Mutational analysis of a minibinder against O-succinylhomoserine (thiol)-lyase

The target was O-succinylhomoserine (thiol)-lyase from the Chlorella clade, possibly a single domain of it: MASGGDSALKKLTITVGAANGHGVHALLPSEPAVCVVEVPGAQQARGQTKPGRQDKGGTQWGDSLEFEYEGGTPRALHVEVHGQLHGGAVDDLVGAGDVDLHEVLERGTKQVVEVTLTKGGRELGAVELCIQHRAMPDKQLG

The starting design was an 86-residue minibinder: MEIEADIEQNEKYVLLFIFVREEEDGEEKEFYFKGVYYDGKLTFYYNGEEVDEEAFKEAGMREAREEEQLFYFYLLFFLFLVSLLQ

Predicted complex (target, then binder):
């Protein structure tokens, strides 16, 4: 079983796909954007994509971010989309959202979700994440 | 008609976001306004398109009709915060 040779160390892989929506598009006017992912409980709990590519459908990344942790599976994931104005000197938070990892990972070790992005209480669109957990045990089904 | 705004400020920059939602003849329309001040440069966007300040104001007055005074308040407050960094 590949649940880790160092039995305590496990991995979540988050692949960031695309961000879409009328509000997301309107607030990212041709500037490069990055997607920040935070997984409380991971050893390095914060990761960031490279600047994404804009096209007709929105901003796309395709980057994979890996989060290593010990013990229980992290329960939450926070995602933010930031515009990189003035070469990144201005951190323009366009929108943010959250994922209940416990709920998502109960469905299986590889799940694709759309995370609603909000700003100021307003839904702007969504970002697609592929969430993979290697060697996640199914032993707590009861 | 709804109008919401958010302003973010720190020692380096000021960001303005204004959202306007209007209902006319059973249809909802949404309008997004963004202002950015950094390093002496002031930039405005209307629905993702860079516009000058005059066009920004004109779009705001047009789309925020009954709430035009509130739109102006947010814009003036943003410009006040910008003045504190200059």
């Amino acid at each position: 079983m590949a649940s880790g040779g160092d039995s305590a160390l496990k991995k979540l892989t988050i692949t960031v796909g695309a961000a879409n929506g009328h509000g997301v598009h309107a607030l990212l006017p041709s500037e490069p954007a990055v997607c920040v992912v935070e997984v409380p409980g991971a050893q390095q709990a914060r990761g960031q994509t490279k600047p994404g590519r804009q096209d007709k459908g929105g901003t796309q990344w395709g980057d994979s971010l890996e989060f290593e942790y010990e013990g229980g599976t992290p329960r939450a994931l926070h995602v933010e989309v930031h515009g990189q104005l003035h070469g990144g000197a201005v951190d323009d938070l366009v929108g943010a959202g959250d994922v209940d990892l416990h709920e998502v990972l109960e469905r299986g070790t590889k799940q694709v979700v759309e995370v609603t992005l909000t700003k100021g209480g307003r839904e702007l669109g969504a970002v697609e994440l592929c969430i993979q957990h290697r060697a996640m045990p199914d032993k707590q089904l009861g | 008609m709804e109008i919401e705004a958010d302003i973010e400020q720190n020692e380096k920059y000021v960001l303005l976001f204004i959202f306007v939602r209007e209902e006319e003849d059973g249809e909802e329309k949404e309008f997004y306004f963004k202002g950015v001040y950094y390093d002496g440069k002031l930039t405005f966007y209307y629905n993702g398109e860079e516009v000058d300040e005059e066009a920004f104001k004109e779009a705001g007055m047009r789309e925020a009709r009954e709430e035009e005074q509130l739109f102006y308040f947010y814009l003036l407050f943003f410009l006040f915060l910008v003045s504190l960094l200059q």

The site on the target comprised a helical patch from His22 to Ala26, the adjoining Leu27, Leu28 and Pro29, a stretch from Leu85 to Asp92, and the strand residues Lys119, Arg122 and Leu124. The binder faced it with four β-strands. All structures and effects on binding were computed, and none was measured. Each mutant was made from, and compared with, the baseline, meaning the best binder design up to that point.

Mutant 1. The mutation p.Lys34Trp was predicted to be damaging. In the binder's third strand, Lys34 had formed a salt bridge with target Asp92 and a hydrogen bond to the backbone of target Leu27. In a shifted pose, tryptophan lay against target Leu28 and Asp92 and bonded to the Ala26 backbone. These contacts apparently did not compensate for the lost charge pair and altered fit.

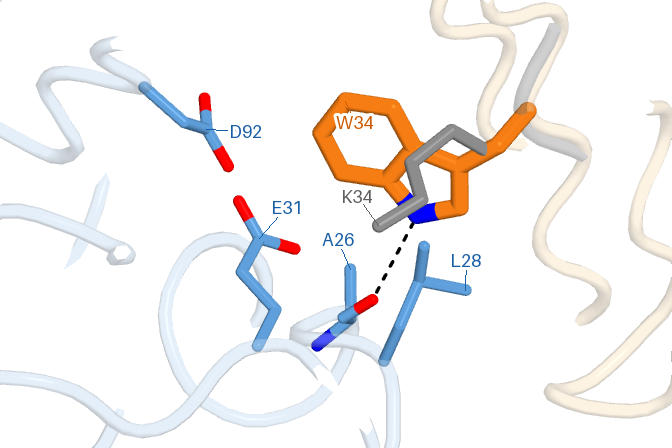
The mutation p.Lys34Trp near target Ala26, Leu28 and Asp92, with the old side chain gray and superposed on the new pose, the new one orange, and target residues blue. Each close-up shows one of several predicted models, with close polar atoms joined by dashes; the discussion ignores those that don't recur across predictions.

Mutant 2. Together, p.Glu8Asn and p.Leu75Phe were predicted to boost binding. Glu8, in the first strand, had only grazed target Asp91, and neither Asn8 nor either residue at helical position 75 made a lasting target contact. Removing a negative charge near an aspartate may have helped, although this pair could not apportion the credit. Both mutations entered the baseline.

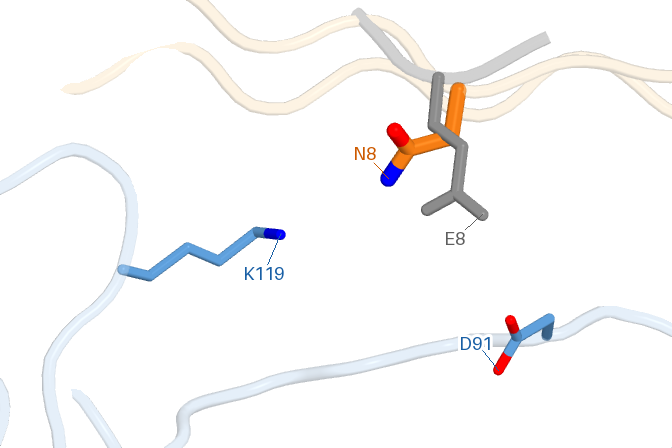
The mutation p.Glu8Asn with target Asp91 and Lys119.

Mutant 3. With p.Leu15Gln and p.Tyr38Phe, computed binding went down sharply. In the second strand, Gln15 replaced leucine's packing against target Asp92 with a hydrogen bond. In the third, Phe38 kept tyrosine's contacts with target His86, Ala89 and Val90. Burying a polar amide or losing the tyrosine hydroxyl could have been costly, but the two effects were not separated.

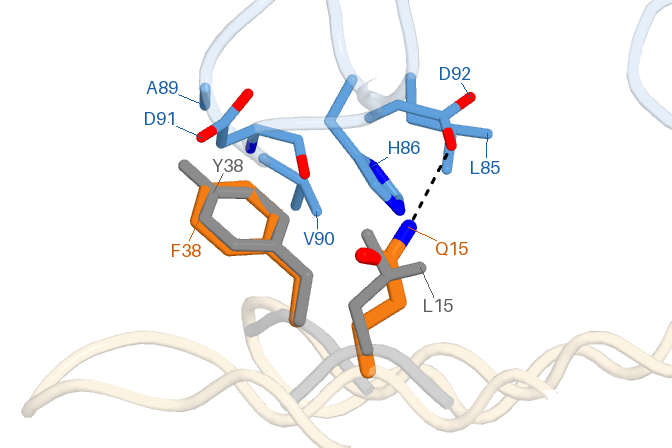
The mutations p.Leu15Gln and p.Tyr38Phe with target His86, Ala89, Val90 and Asp92.

Mutant 4. The calculation disfavored p.Phe19Ile. From the second strand, the phenyl ring had rested against target Leu27, Lys119 and Arg122, whereas isoleucine merely brushed target His22 and Leu124. A flat ring can lie along the long side chains of lysine and arginine, and the shorter, branched replacement probably could not cover that surface.

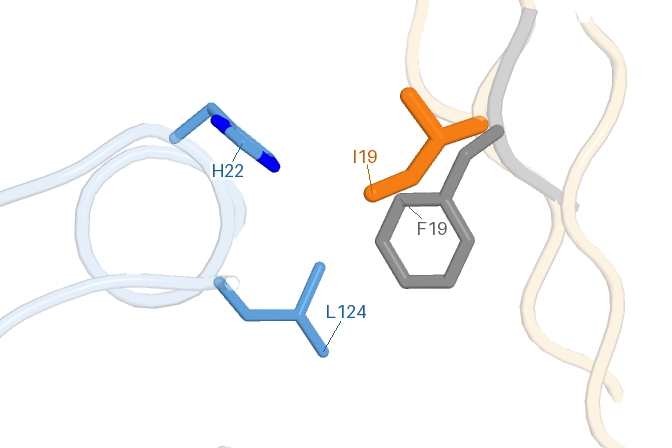
The mutation p.Phe19Ile near target His22 and Leu124, with the old binder superposed on the new pose.

Mutant 5. The pair p.Asp6Gly and p.Phe19Tyr was predicted to be highly damaging, and the complex could not be modelled reliably. Glycine removed the carboxylate that had paired with target Lys119 and may have loosened the first strand. Tyrosine added a hydroxyl to a ring that had been packed against the target. Either change could have been responsible.

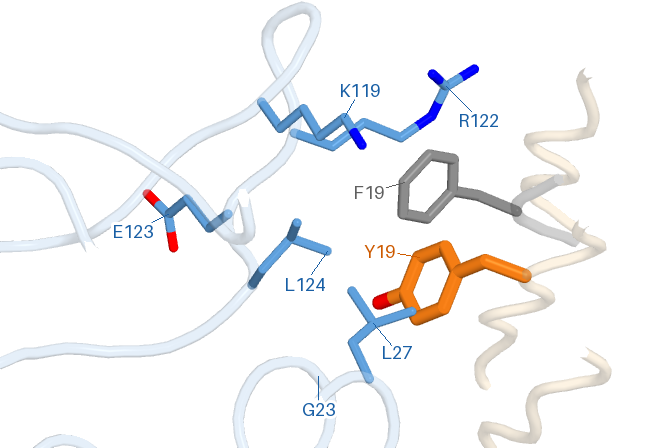
The mutation p.Phe19Tyr with target Leu27, Lys119, Arg122 and Leu124.

Mutant 6. The mutation p.Phe17Leu was predicted to be tolerated, with little net change. In the second strand, Phe17 had contacted target Leu27 and Lys119, while Leu17 met target Ala26. The binder shifted, bringing its Phe19 against target His22, so the ring at position 17 seemed dispensable. Without a gain, leucine was not retained.

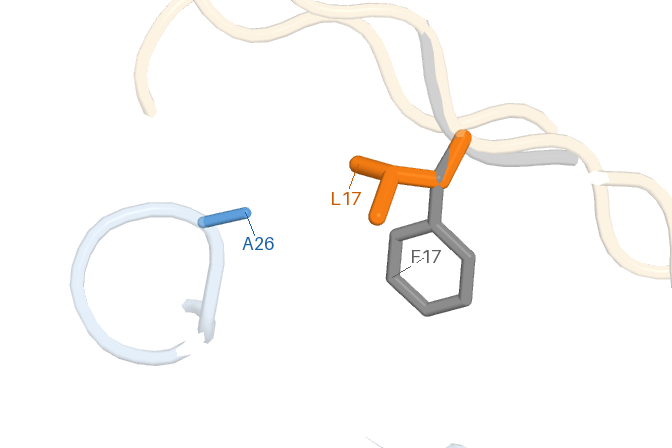
The mutation p.Phe17Leu beside target Ala26, with the old binder superposed on the new pose.

Mutant 7. Combining p.Lys34Ser and p.Tyr38Val was predicted to diminish binding greatly, and no dependable pose emerged. Serine could not reproduce the salt bridge to target Asp92, and valine offered far less surface to target His86, Ala89 and Val90. Two third-strand contacts were probably undermined at once, in unknown proportions.

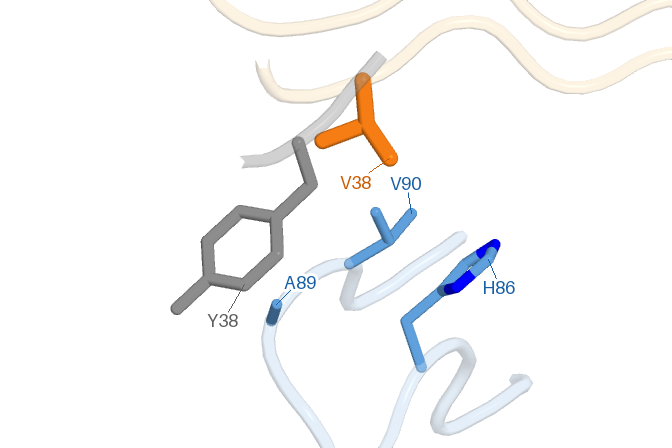
The mutation p.Tyr38Val with target His86, Ala89 and Val90.

Mutant 8. Computed binding went down with p.Glu4Asp. In the first strand, Glu4 had formed a salt bridge with target Arg122. Aspartate, one methylene shorter, paired with target Lys119 instead, and in the shifted pose binder Tyr13 left target Val90 and Asp91. Reach therefore appeared to matter as well as charge.

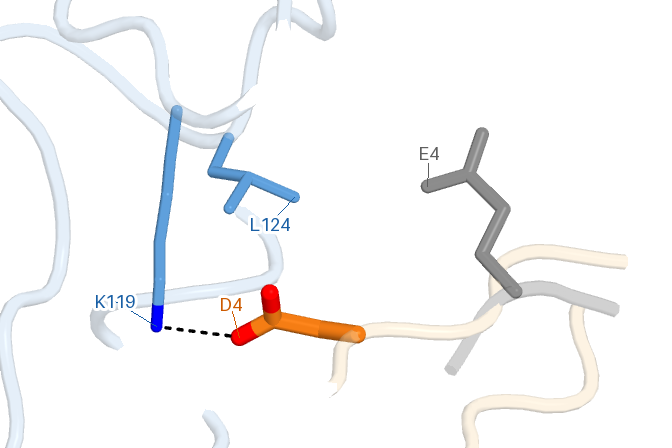
The mutation p.Glu4Asp near target Lys119 and Leu124, with the old binder superposed on the new pose.

Mutant 9. The mutation p.Phe19Arg was predicted to diminish binding. Arginine lost the ring's packing against target Leu27, Lys119 and Arg122 and found no stable partner. The two positive target residues may have repelled it, but the decline with uncharged isoleucine suggested that losing the ring was itself costly.

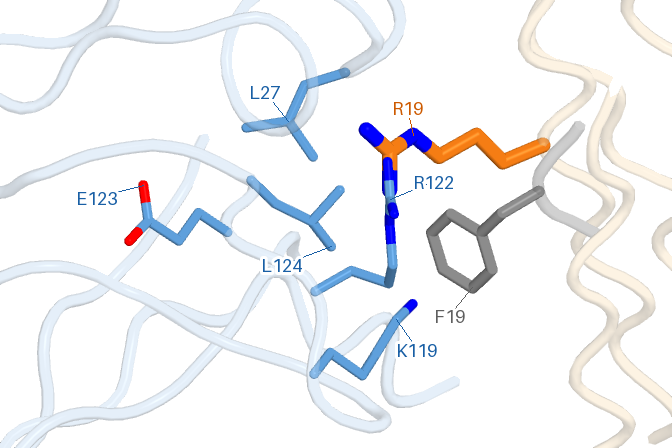
The mutation p.Phe19Arg with target Leu27, Lys119 and Arg122.

Mutant 10. Together, p.Glu2Asp and p.Gly48Lys left computed binding essentially unchanged. Asp2, in the first strand, lost glutamate's salt bridge with target Arg122. In a loop, Gly48 had made a backbone hydrogen bond with target Ala26, whereas Lys48 leaned on that alanine and bonded to the backbone of target His25. The pose shifted and binder Glu4 and Asp6 lost their salt bridges, so gains may have balanced losses. Neither mutation was kept.

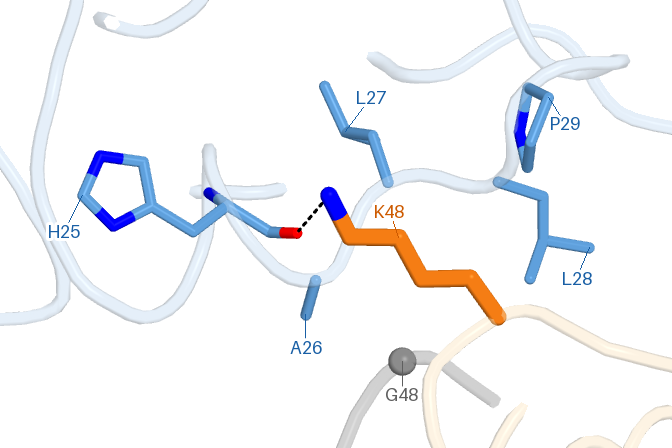
The mutation p.Gly48Lys with target His25, Ala26 and Pro29.

Mutant 11. The calculation strongly disfavored p.Glu2Asp combined with p.Val20Tyr and gave no trustworthy complex. The shorter acid again put the salt bridge to target Arg122 at risk. Val20, in the second strand, had made no persistent target contact, so the contacts did not reveal what tyrosine contributed.

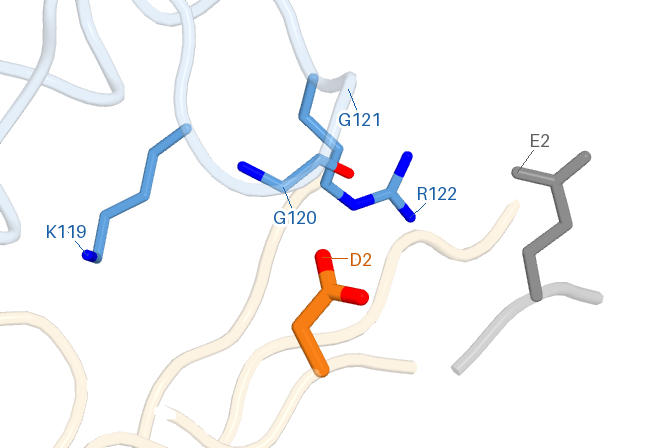
The mutation p.Glu2Asp near target Lys119 and Arg122, with the mutant superposed on the baseline pose.

Mutant 12. The mutations p.Arg21His and p.Gly48Phe were jointly predicted to be severely damaging, leaving the binder's placement uncertain. Arg21, in the second strand, had lain against target Arg122 despite their like charges, and Gly48 had bonded to the backbone of target Ala26. Lost packing or a bulky ring in the loop might explain the result, although position 48 had accommodated lysine in mutant 10.

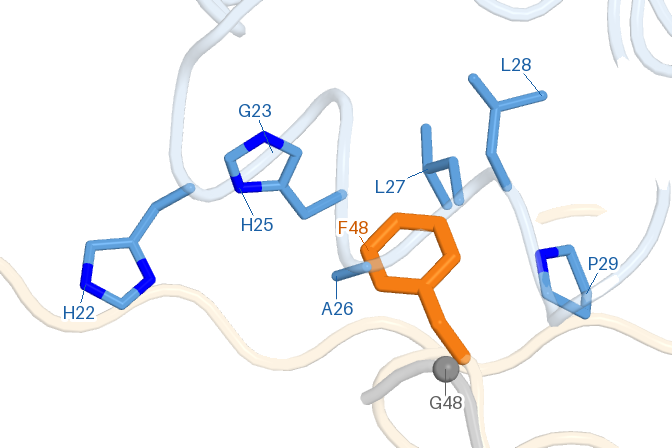
The mutation p.Gly48Phe near target His25, Ala26 and Pro29, with the mutant superposed on the baseline pose.

Mutant 13. On its own, p.Glu2Asp sent computed binding steeply down. Asp2 made no lasting target contact, the binder moved, and its Glu4 also lost the salt bridge to target Arg122. Glutamate's length probably helped secure this pose. The mutation could thus have accounted for mutant 11, while in mutant 10 Lys48 appeared to have offset it.

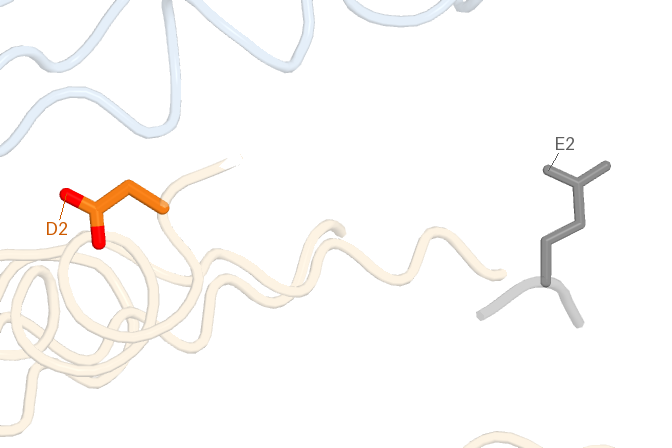
The mutation p.Glu2Asp, with the old binder superposed on the new pose and no target residue near enough to draw.

Mutant 14. The mutation p.Tyr38Arg was predicted to diminish binding greatly. Arginine still touched target His86, Ala89 and Val90 and added a hydrogen bond to His86, but the pose shifted and binder Phe17 and Phe19 left target Leu27. A flexible, charged chain probably suited this largely nonpolar patch less well than tyrosine did, despite the extra bond.

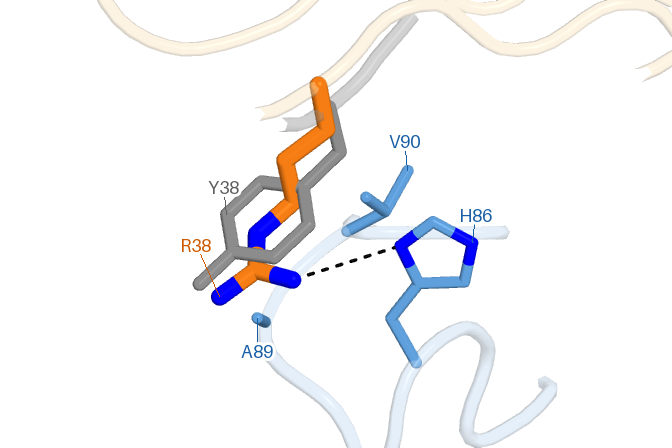
The mutation p.Tyr38Arg with target His86, Ala89 and Val90.

Mutant 15. The mutation p.Phe17Asn was predicted to be advantageous. Asparagine gave up the packing against target Leu27 and Lys119 and formed a hydrogen bond with target Asp92. The binder resettled, with its Phe19 on target His22 and its Leu15 on target Val90. Leucine had produced those same two contacts without a gain, so the amide's bond to the carboxylate plausibly made the difference. Asn17 joined Asn8 and Phe75 in the baseline.

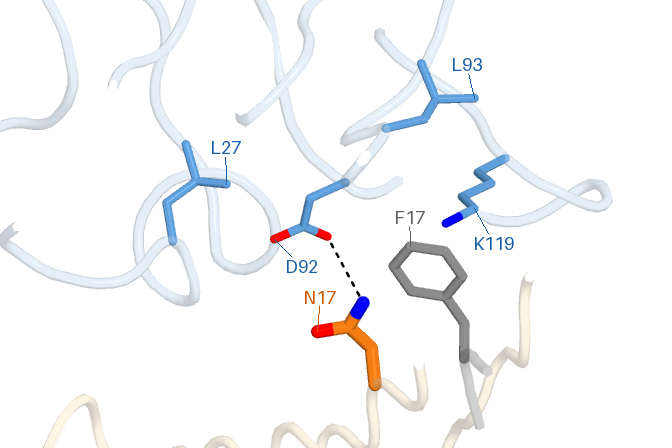
The mutation p.Phe17Asn with target Leu27, Asp92 and Lys119.

Mutant 16. The calculation was largely indifferent to p.Glu30Gly. Glu30, in the third strand, had only skimmed target His22, and glycine made no steady contact. Binder Arg21 also lost its hydrogen bond to that histidine, suggesting that neither interaction contributed much. The baseline kept Glu30.

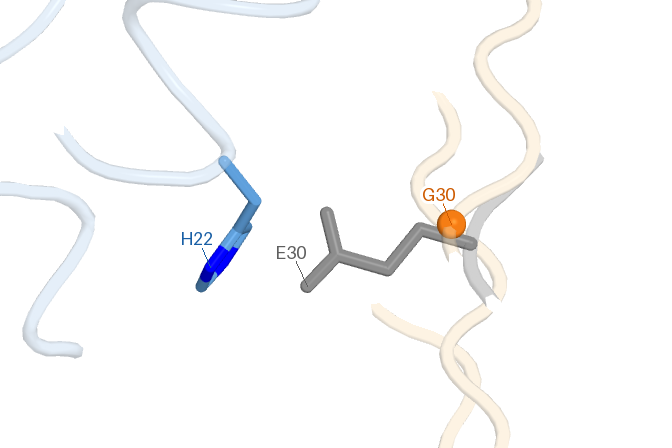
The mutation p.Glu30Gly beside target His22.

Mutant 17. The reversion p.Asn8Glu was predicted to be damaging. Asn8 had lightly touched target Lys119, whereas glutamate lay at the fringe of target Asp91, where like charges may have repelled. Because Phe75 remained, this mutant showed that the calculation favored Asn8 in its own right, and it left the role of Phe75 unresolved.

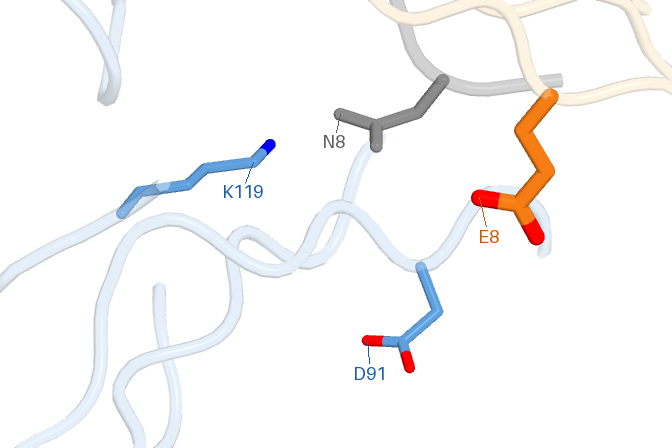
The mutation p.Asn8Glu with target Asp91 and Lys119.

Mutant 18. Computed binding fell markedly with p.Lys34Arg. Arginine preserved the salt bridge with target Asp92 but exchanged lysine's packing on target Leu28 for packing and a backbone hydrogen bond at Leu27. As the binder shifted, its Glu4, Asp6 and Leu15 lost packing against target Arg122, Lys119 and Val90, respectively. Positive charge was evidently insufficient, and arginine, like tryptophan, may have been too bulky.

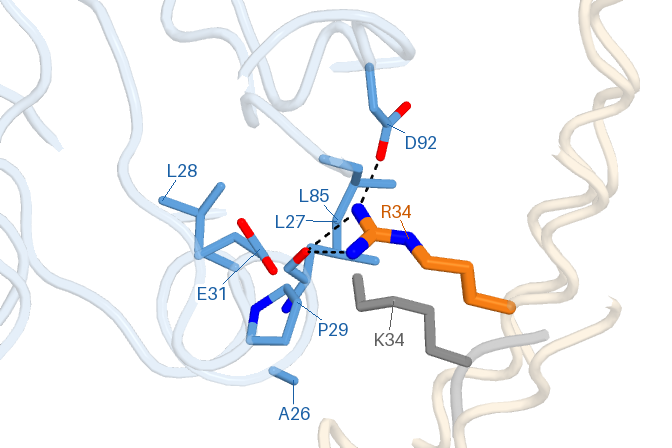
The mutation p.Lys34Arg with target Leu27, Leu28 and Asp92.

Mutant 19. The pair p.Glu4Phe and p.Tyr13Ala was disfavored by the calculation. Phe4 lay against target Lys119, Gly120 and Arg122 but could not form glutamate's salt bridge. In the second strand, Ala13 kept tyrosine's contact with target Val90 and lost that with Ala89, while binder Phe19 left target His22. Either mutation could have caused the decline.

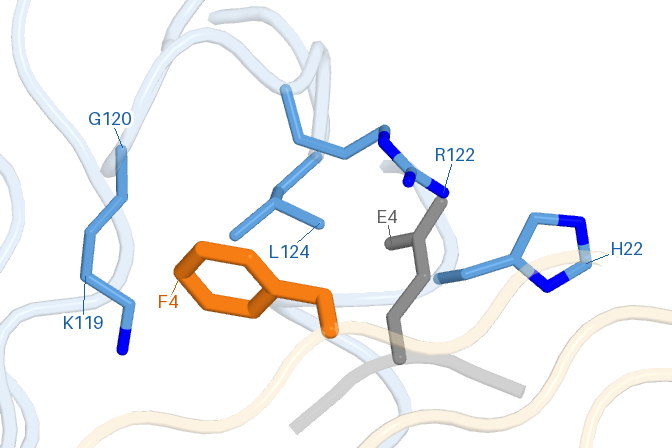
The mutation p.Glu4Phe with target Lys119, Gly120 and Arg122.

The best design overall was mutant 15, carrying p.Glu8Asn, p.Phe17Asn and p.Leu75Phe. It had a confidently modelled interface and far better predicted binding than the starting design.

Its sequence was: MEIEADINQNEKYVLLNIFVREEEDGEEKEFYFKGVYYDGKLTFYYNGEEVDEEAFKEAGMREAREEEQLFYFYFLFFLFLVSLLQ

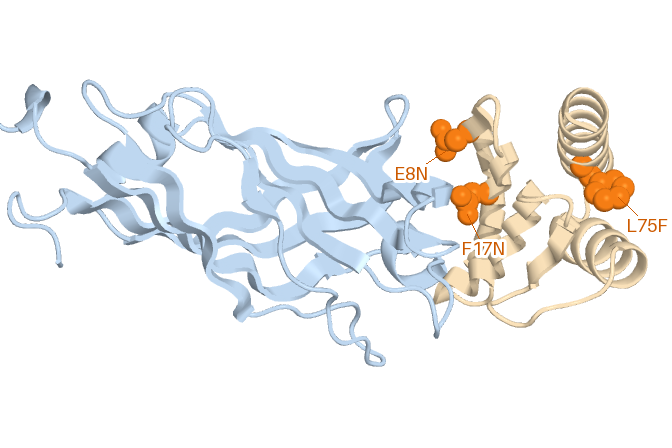
The final complex, with the target pale blue, the binder pale orange and the side chains that differ from the start shown as orange spheres.

The predictions favored a binder that matched the target's charges with side chains of suitable length and shape. Target Asp92 was best served by binder Lys34 and the amide of Asn17. Target Arg122 paired with Glu4, and target Lys119 with Asp6, although Asp6 was never changed alone. Glu2 was preferred to aspartate in the earlier pose but was not among the final contacts. Near target Asp91, neutral asparagine was favored at binder position 8.

The remaining surface was covered mainly by aromatic side chains. Binder Tyr38 lay on target His86, Ala89 and Val90, and binder Phe19, preferred to isoleucine and arginine in the earlier pose, finished on target His22, Gly23 and Ala26. Binder Tyr13 and Leu15 covered target Val90, Tyr32 met the helical patch, and Tyr45 met target Leu28, but none of these four was tested individually.

The predictions argued against shortening the glutamates at binder positions 2 and 4, placing an acid at 8, enlarging Lys34, or replacing the rings at 19 and 38 with nonaromatic side chains. Even a conserved charge or an added hydrogen bond could be disfavored when the binder lost contacts elsewhere.